Researcher: The binder covers a patch of exposed strands and neighbouring loops on an 8-oxo-dGTP diphosphatase from Candidatus Melainabacteria.

The target sequence is: MQKIVVAGFIVKEGKVLLAKRPKSKKLAPDKYHLPGGHVEYGEDLKSALSRELREEFGIDVEVDEPFFSFSYSTEDAHTIGLVCPAAICSSALDLTLNSETDHIVWSDEATLVQSLRPDDHNFLAAKAGFAKLYSSKTNS

The starting 63-residue minibinder, our first reference, is: MTLTDEQFRRVMSFIERNPAFPNSADAVRPLLELIEFAREAPPDLSEEEFDRRAAEVVAAAAQ

Folding the sequences together gives this model.
Amino acid sequence: MQKIVVAGFIVKEGKVLLAKRPKSKKLAPDKYHLPGGHVEYGEDLKSALSRELREEFGIDVEVDEPFFSFSYSTEDAHTIGLVCPAAICSSALDLTLNSETDHIVWSDEATLVQSLRPDDHNFLAAKAGFAKLYSSKTNS
Amino acid sequence: MTLTDEQFRRVMSFIERNPAFPNSADAVRPLLELIEFAREAPPDLSEEEFDRRAAEVVAAAAQ
């Protein structure tokens, strides 16, 4: 199985959204990740991320250019991934969760290690996202 | 962004021989250019020639 995936670096009040997969999932059960999903045939990265976040959390986002890339292979699959910043633009009061997500946390940079191992591509991507975010803020 | 199965296989074969690539912020542009090269590359290129040209594309994009 060959996969292109897209994930979002979604920040609210200085914290990134991390989602935890249910223990019943075969792929990465009970683990946190940056939310996203597969890029479908004929779909660009931004549209794919927007679709996945609406499906998973009932939110609309504005997606910016990717800032981090990753790849990995399992016995049955090869995956290429890109991480994009995304800003919630819907007026949703609360996130809704579907069957792909057990629960969520909002994590600042200092507490990422509570949810993600430092060698996890999700951790590396989140660190890069925070670095980009801080650079943006200091240019005001 | 779409790749045929064969185009994707060619990209992954290249990435497996270059494991430091992509897993980084610096590899985003090189990865996007590699994907575009794989979409445009003649289907009859040998694996060796694909890899040689892919390496050139990645190096140019990394500058």
């Amino acid at each position: 199985m060959q996969k292109i995936v897209v994930a979002g670096f979604i920040v609210k009040e200085g914290k990134v959204l991390l989602a935890k997969r249910p223990k019943s999932k075969k792929l990465a059960p009970d683990k946190y990740h940056l939310p996203g999903g597969h890029v479908e045939y004929g779909e660009d990265l931004k549209s794919a991320l927007s679709r996945e976040l609406r499906e998973e959390f009932g939110i609309d986002v504005e997606v910016d250019e990717p800032f981090f890339s990753f790849s990995y292979s399992t016995e049955d699959a090869h995956t290429i991934g890109l991480v994009c910043p995304a800003a919630i633009c819907s007026s949703a009061l609360d996130l809704t969760l579907n069957s792909e997500t057990d629960h969520i946390v909002w994590s600042d940079e200092a507490t990422l290690v509570q949810s993600l191992r430092p060698d996890d591509h999700n951790f590396l991507a989140a660190k890069a996202g925070f670095a980009k975010l801080y650079s943006s803020k200091t240019n005001s | 962004m779409t790749l045929t199965d064969e185009q994707f296989r060619r990209v992954m074969s290249f990435i497996e021989r270059n494991p430091a690539f992509p897993n980084s912020a610096d590899a985003v542009r090189p990865l996007l250019e590699l994907i575009e090269f794989a979409r445009e590359a003649p289907p009859d290129l040998s694996e060796e020639e694909f890899d040689r040209r892919a390496a050139e594309v990645v190096a140019a994009a990394a500058q």

Modeller: Every structure and binding effect here is a computed estimate that only experiments could confirm.

Researcher: Binder A25, in helix 2, grazes target F67 and F68. Is A25P worth pursuing?

Modeller: Yes, it is predicted to bind better and becomes the reference. The proline rests against target F68, and its ring may also steady the start of the helix.

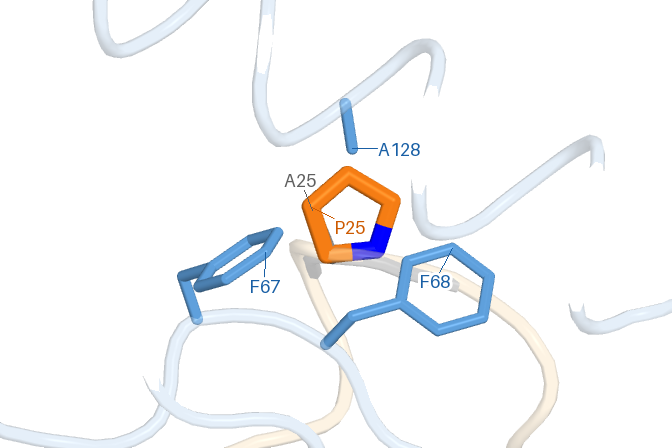
A25P beside target F67 and F68, with the old side chain gray, the new orange and target residues blue. These views use one predicted model apiece and draw its polar contacts as dashes; the discussion ignores those that don't recur across predictions.

Researcher: F8, in helix 1, lies against target Q2, K3, I4, H78 and I80. Which way does affinity move with F8Y?

Modeller: Downward, in the prediction. The tyrosine hydrogen-bonds to the target backbone at K3, H78 and I80, but binder I15 loses target S71. The new bonds may not repay the cost of burying a hydroxyl here.

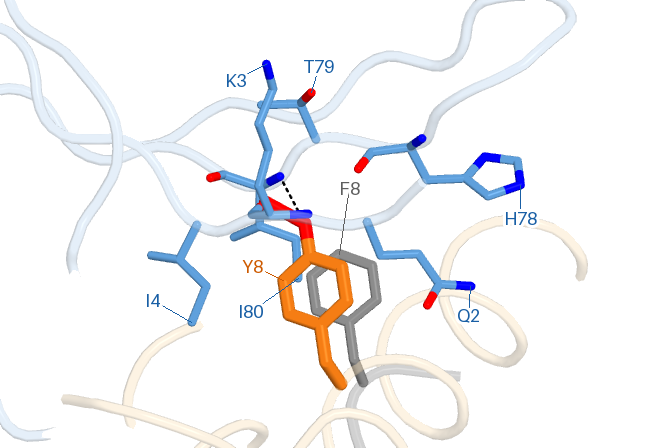
F8Y among target Q2, K3, I4, H78 and I80.

Researcher: T2, in the binder's opening loop, touches target Y41. What is the net effect of T2S/F8Y?

Modeller: A predicted loss. The serine only skims target G42 and E43, and the tyrosine's bonding is limited to the K3 backbone. Since F8Y also loses alone, T2S need not be the cause.

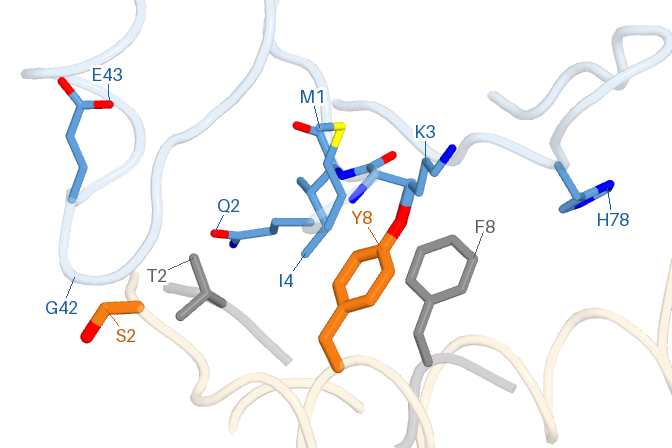
T2S/F8Y near target K3, I4, G42 and E43.

Researcher: L31, in helix 2, contacts target S69, I80 and L82. Does L31V bind more or less avidly?

Modeller: Less avidly, by prediction. Valine keeps I80 and L82 but loses S69, probably because it is too short to fill the space.

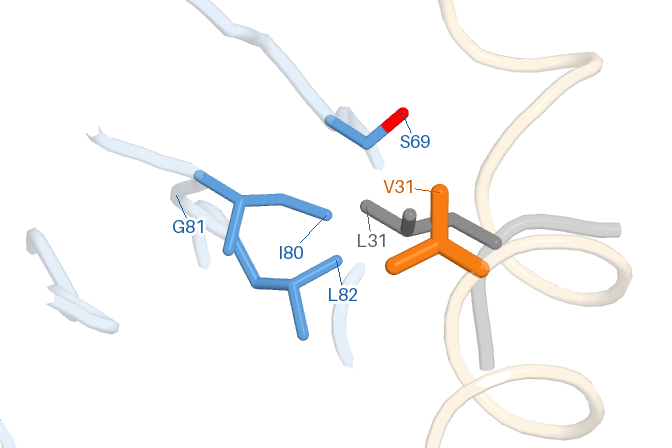
L31V beside target S69, I80 and L82.

Researcher: Loop residue N23 touches target F70 and hydrogen-bonds to the S71 backbone. Would binding be better or worse after N23S?

Modeller: Worse, the predictions say. Serine touches target F68 and F70 but loses the bond, which may need asparagine's longer reach.

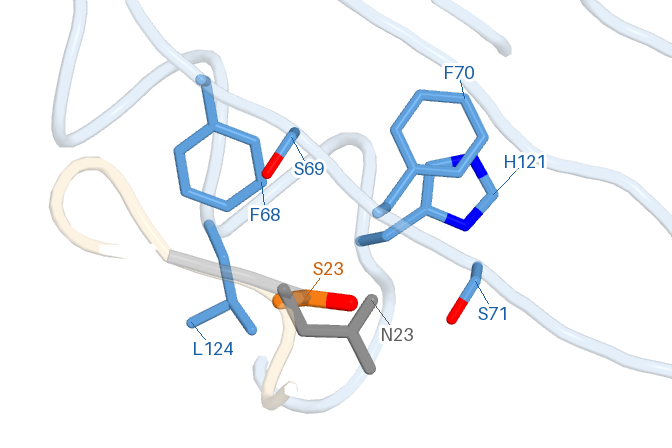
N23S near target F68, F70 and S71.

Researcher: In helix 1, D5 brushes target Q2 and E16 brushes H78. In helix 2, L31 meets target S69, I80 and L82, and L32 meets L82. Does D5T/E16K/L31M/L32M retain less affinity than the reference?

Modeller: Yes, it is expected to retain less. T5 and K16 stay peripheral, M31 loses target L82, and M32 adds P66. No single change can be blamed.

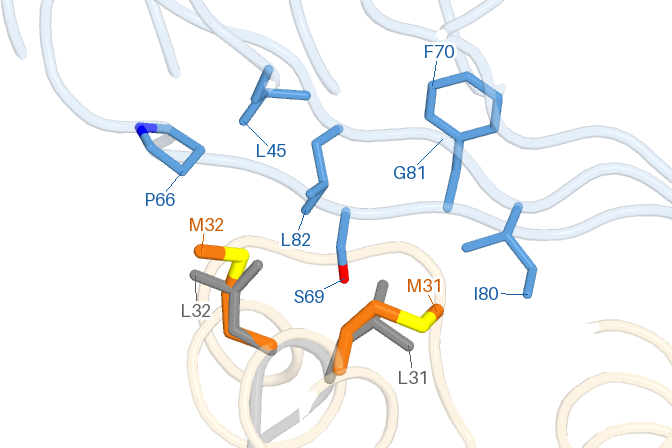
L31M and L32M near target P66, S69, I80 and L82.

Researcher: I15, in helix 1, touches target S71 and I80. Is I15L worth pursuing?

Modeller: No, its predicted binding is worse. Leucine keeps only I80, and binder V11 loses that same residue. Isoleucine's branching probably fits better.

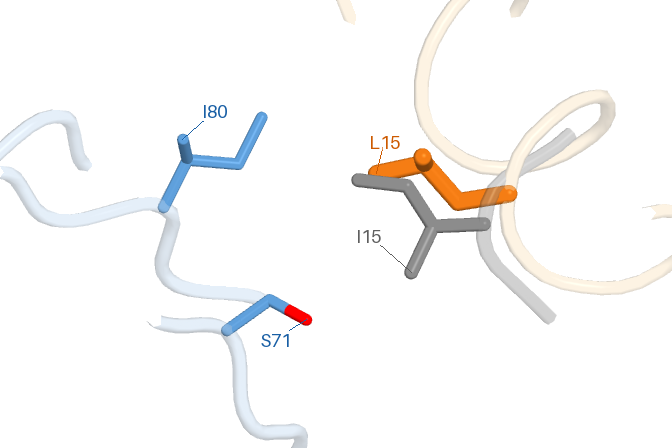
I15L beside target S71 and I80.

Researcher: M12 covers target H78 and I80, a helical turn from F8, which shares those contacts. Where does affinity go with F8Y/M12S?

Modeller: Sharply upward in the prediction, making this the reference. Y8 hydrogen-bonds to the target backbone at H78 and I80, while S12 bonds to H78. Because F8Y alone loses, the serine appears decisive in this pairing, perhaps by making room for the tyrosine. We have no design with M12S alone.

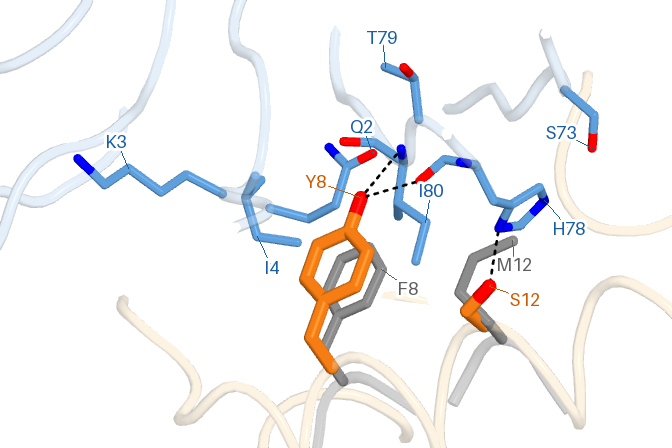
F8Y/M12S beside target Q2, K3, H78 and I80.

Researcher: Loop residue P22 lies along target S69, F70 and S71, its backbone bonding to S69. What is the net effect of P22T?

Modeller: A computed loss. Threonine hydrogen-bonds to target S71, but gives up S69 and F70, and binder A27 loses its bond to S69. That seems a poor trade.

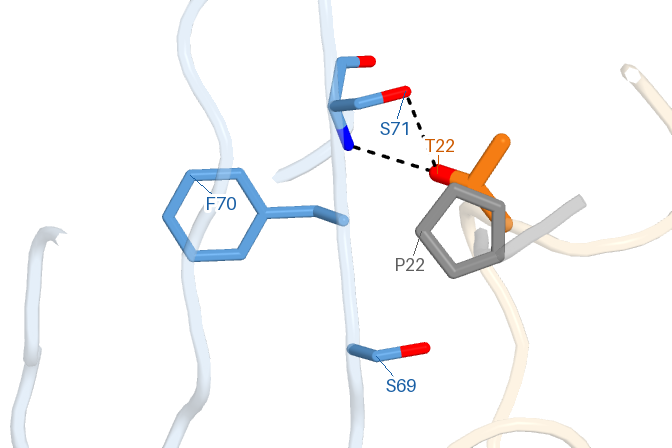
P22T beside target S69, F70 and S71.

Researcher: N23 now bonds to the target backbone at both S69 and S71, and touches F70. Is N23T a more or less avid binder?

Modeller: Far less avid, as modelled. Threonine touches target F68 and F70 but makes neither bond. As with serine, a short hydroxyl side chain seems unable to replace the amide.

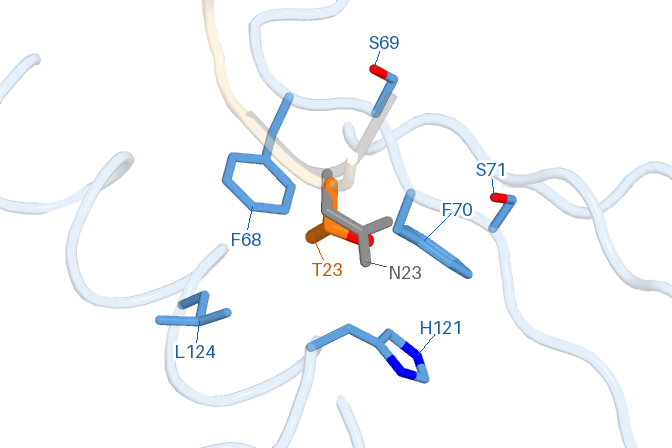
N23T near target F68, S69, F70 and S71.

Researcher: P22 lies along target S69 to S71. In helix 2, A27's backbone bonds to S69, L31 touches S69, I80 and L82, and the binder's E40 has no lasting contact. Is binding better or worse after P22T/A27G/L31M/E40S?

Modeller: Better, by prediction, and all these changes enter the reference. T22 bonds to target S71 while keeping F70, G27 preserves the S69 bond, and M31 touches S69 and L82. Binder S40 stays out of contact. P22T loses alone, so context seems to matter, but no one change earns the credit.

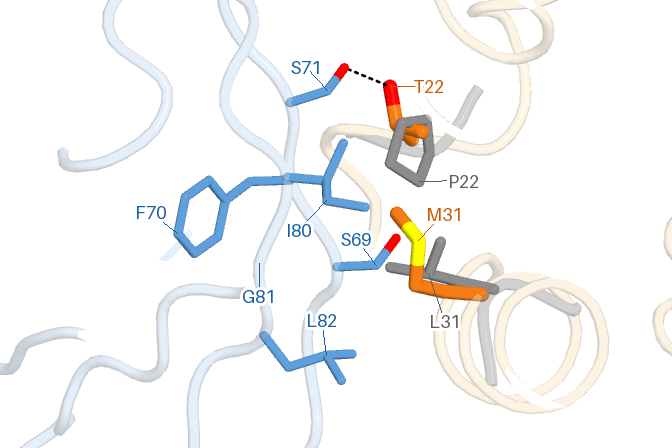
P22T and L31M near target S69, F70, S71 and L82.

Researcher: Y8 bonds to the target backbone at H78 and I80, and E16 leans on H78. Does Y8F/E16S retain less affinity?

Modeller: Yes, much less is predicted. Phenylalanine cannot make those bonds, S16 has no stable contact, and S12 loses its bond to target H78. Either change could contribute.

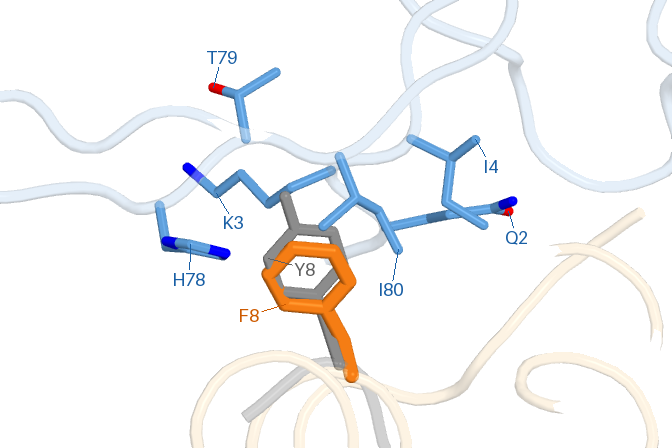
Y8F beside target K3, I4, H78 and I80.

Researcher: Take Y8 with those same bonds, and M31, which touches target S69 and L82. Is Y8F/M31L worth pursuing?

Modeller: No, it is predicted to bind far worse. L31 keeps those contacts and adds target I80, while F8 again lacks the bonds. The missing hydroxyl is the likeliest common cause, though neither design isolates it.

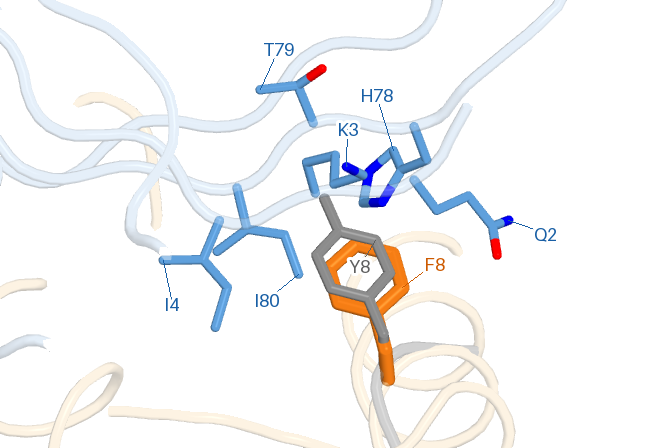
Y8F among target Q2, K3, I4 and I80.

Researcher: The binder's M1 lies against target I4 and L45, with a backbone bond to E43, and loop residue F21 grazes target S69. Which way does affinity move with M1D/F21L?

Modeller: Downward, as computed. D1 keeps the bond but loses the hydrophobic contacts, while L21's backbone bonds to S69. A charge probably suits that nonpolar spot poorly, although the changes are not separated.

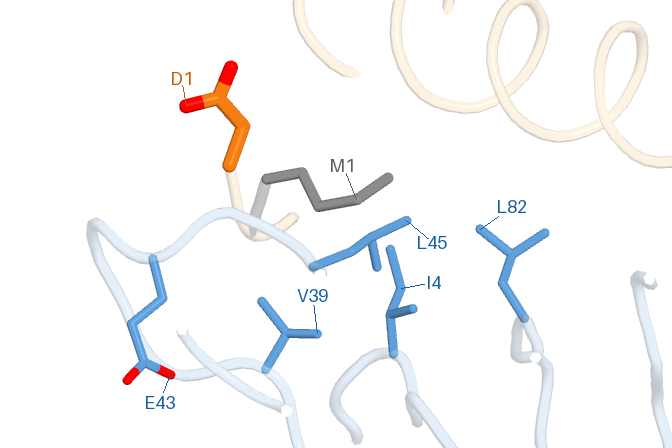
M1D near target I4, E43 and L45.

Researcher: S12 hydrogen-bonds to target H78. What is the net effect of S12P?

Modeller: A large predicted loss. Proline touches target Q2, I4 and I80 instead, and the binder's M1 loses E43 and L45. Besides lacking a hydroxyl, proline probably distorts helix 1.

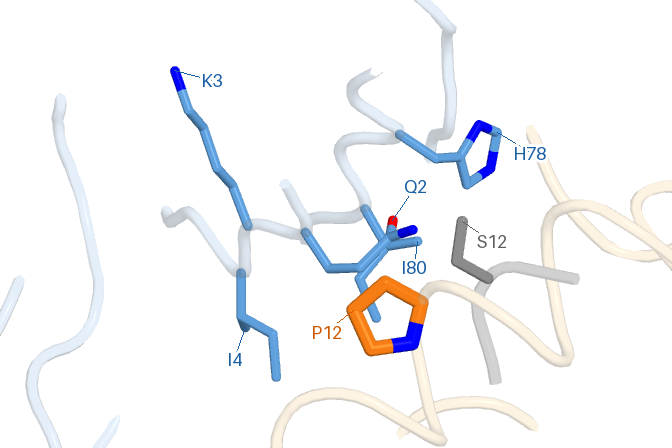
S12P near target Q2, I4, H78 and I80.

Researcher: L32, in helix 2, rests on target L82. Does L32D bind more or less avidly?

Modeller: Far less avidly, in the prediction. The aspartate finds no consistent partner and the binder shifts position, plausibly because a charge is unwelcome against leucine.

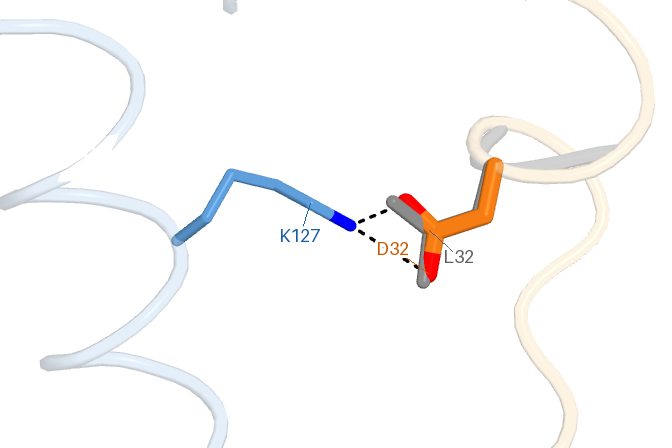
L32D with target K127, the old binder overlaid on the new pose.

Researcher: Y8 spans target Q2 to I4 and bonds to the H78 and I80 backbone, while P25 rests on F68. Would binding be better or worse after Y8N/P25S?

Modeller: Much worse, the predictions say. N8 bonds to the target's Q2 backbone but no longer reaches H78 or I80. S25 trades F68 for a bond to the F67 backbone. Losing either ring could matter.

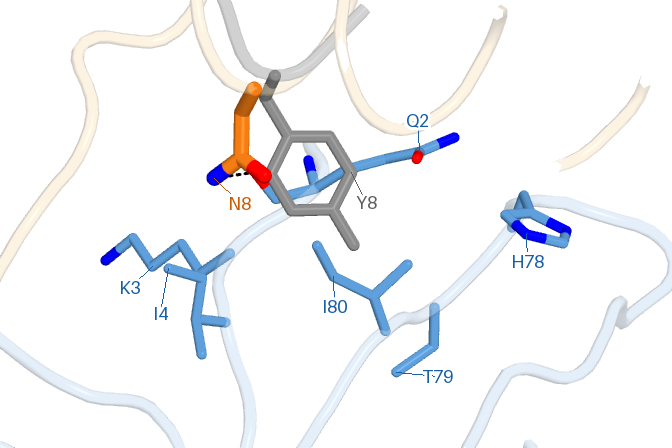
Y8N near target Q2, K3, H78 and I80.

Researcher: Which design is best overall?

Modeller: The one carrying F8Y/M12S/P22T/A25P/A27G/L31M/E40S. It is predicted to bind far better than the start, with a confidently modelled interface.

Its sequence is: MTLTDEQYRRVSSFIERNPAFTNSPDGVRPMLELIEFARSAPPDLSEEEFDRRAAEVVAAAAQ

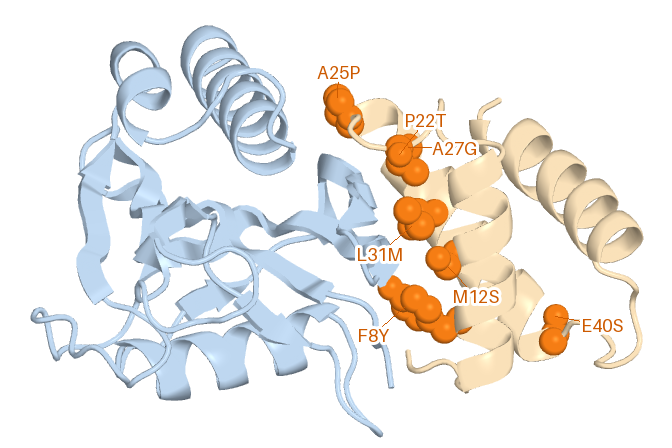
The final complex, with the target pale blue, the binder pale orange and the changed side chains as orange spheres.

Researcher: What does this target want from a binder?

Modeller: The predictions favor hydrophobic cover combined with well-placed hydrogen bonds. In helix 1, they favor tyrosine at 8 paired with serine at 12, bonding around target H78 and I80, and isoleucine at 15. In the loop, asparagine at 23 ties the binder to the target backbone at S69 and S71. Helix 2 does best with proline at 25 against target F68, and sizeable nonpolar residues at 31 and 32 over L82. Methionine at 1 covers target I4 and L45.

They disfavor charge at 32 and probably at 1, proline at 12, and shorter side chains at 23 or 31. They also warn against judging a change only in isolation: Y8 and T22 each lose alone, yet both belong to the best design.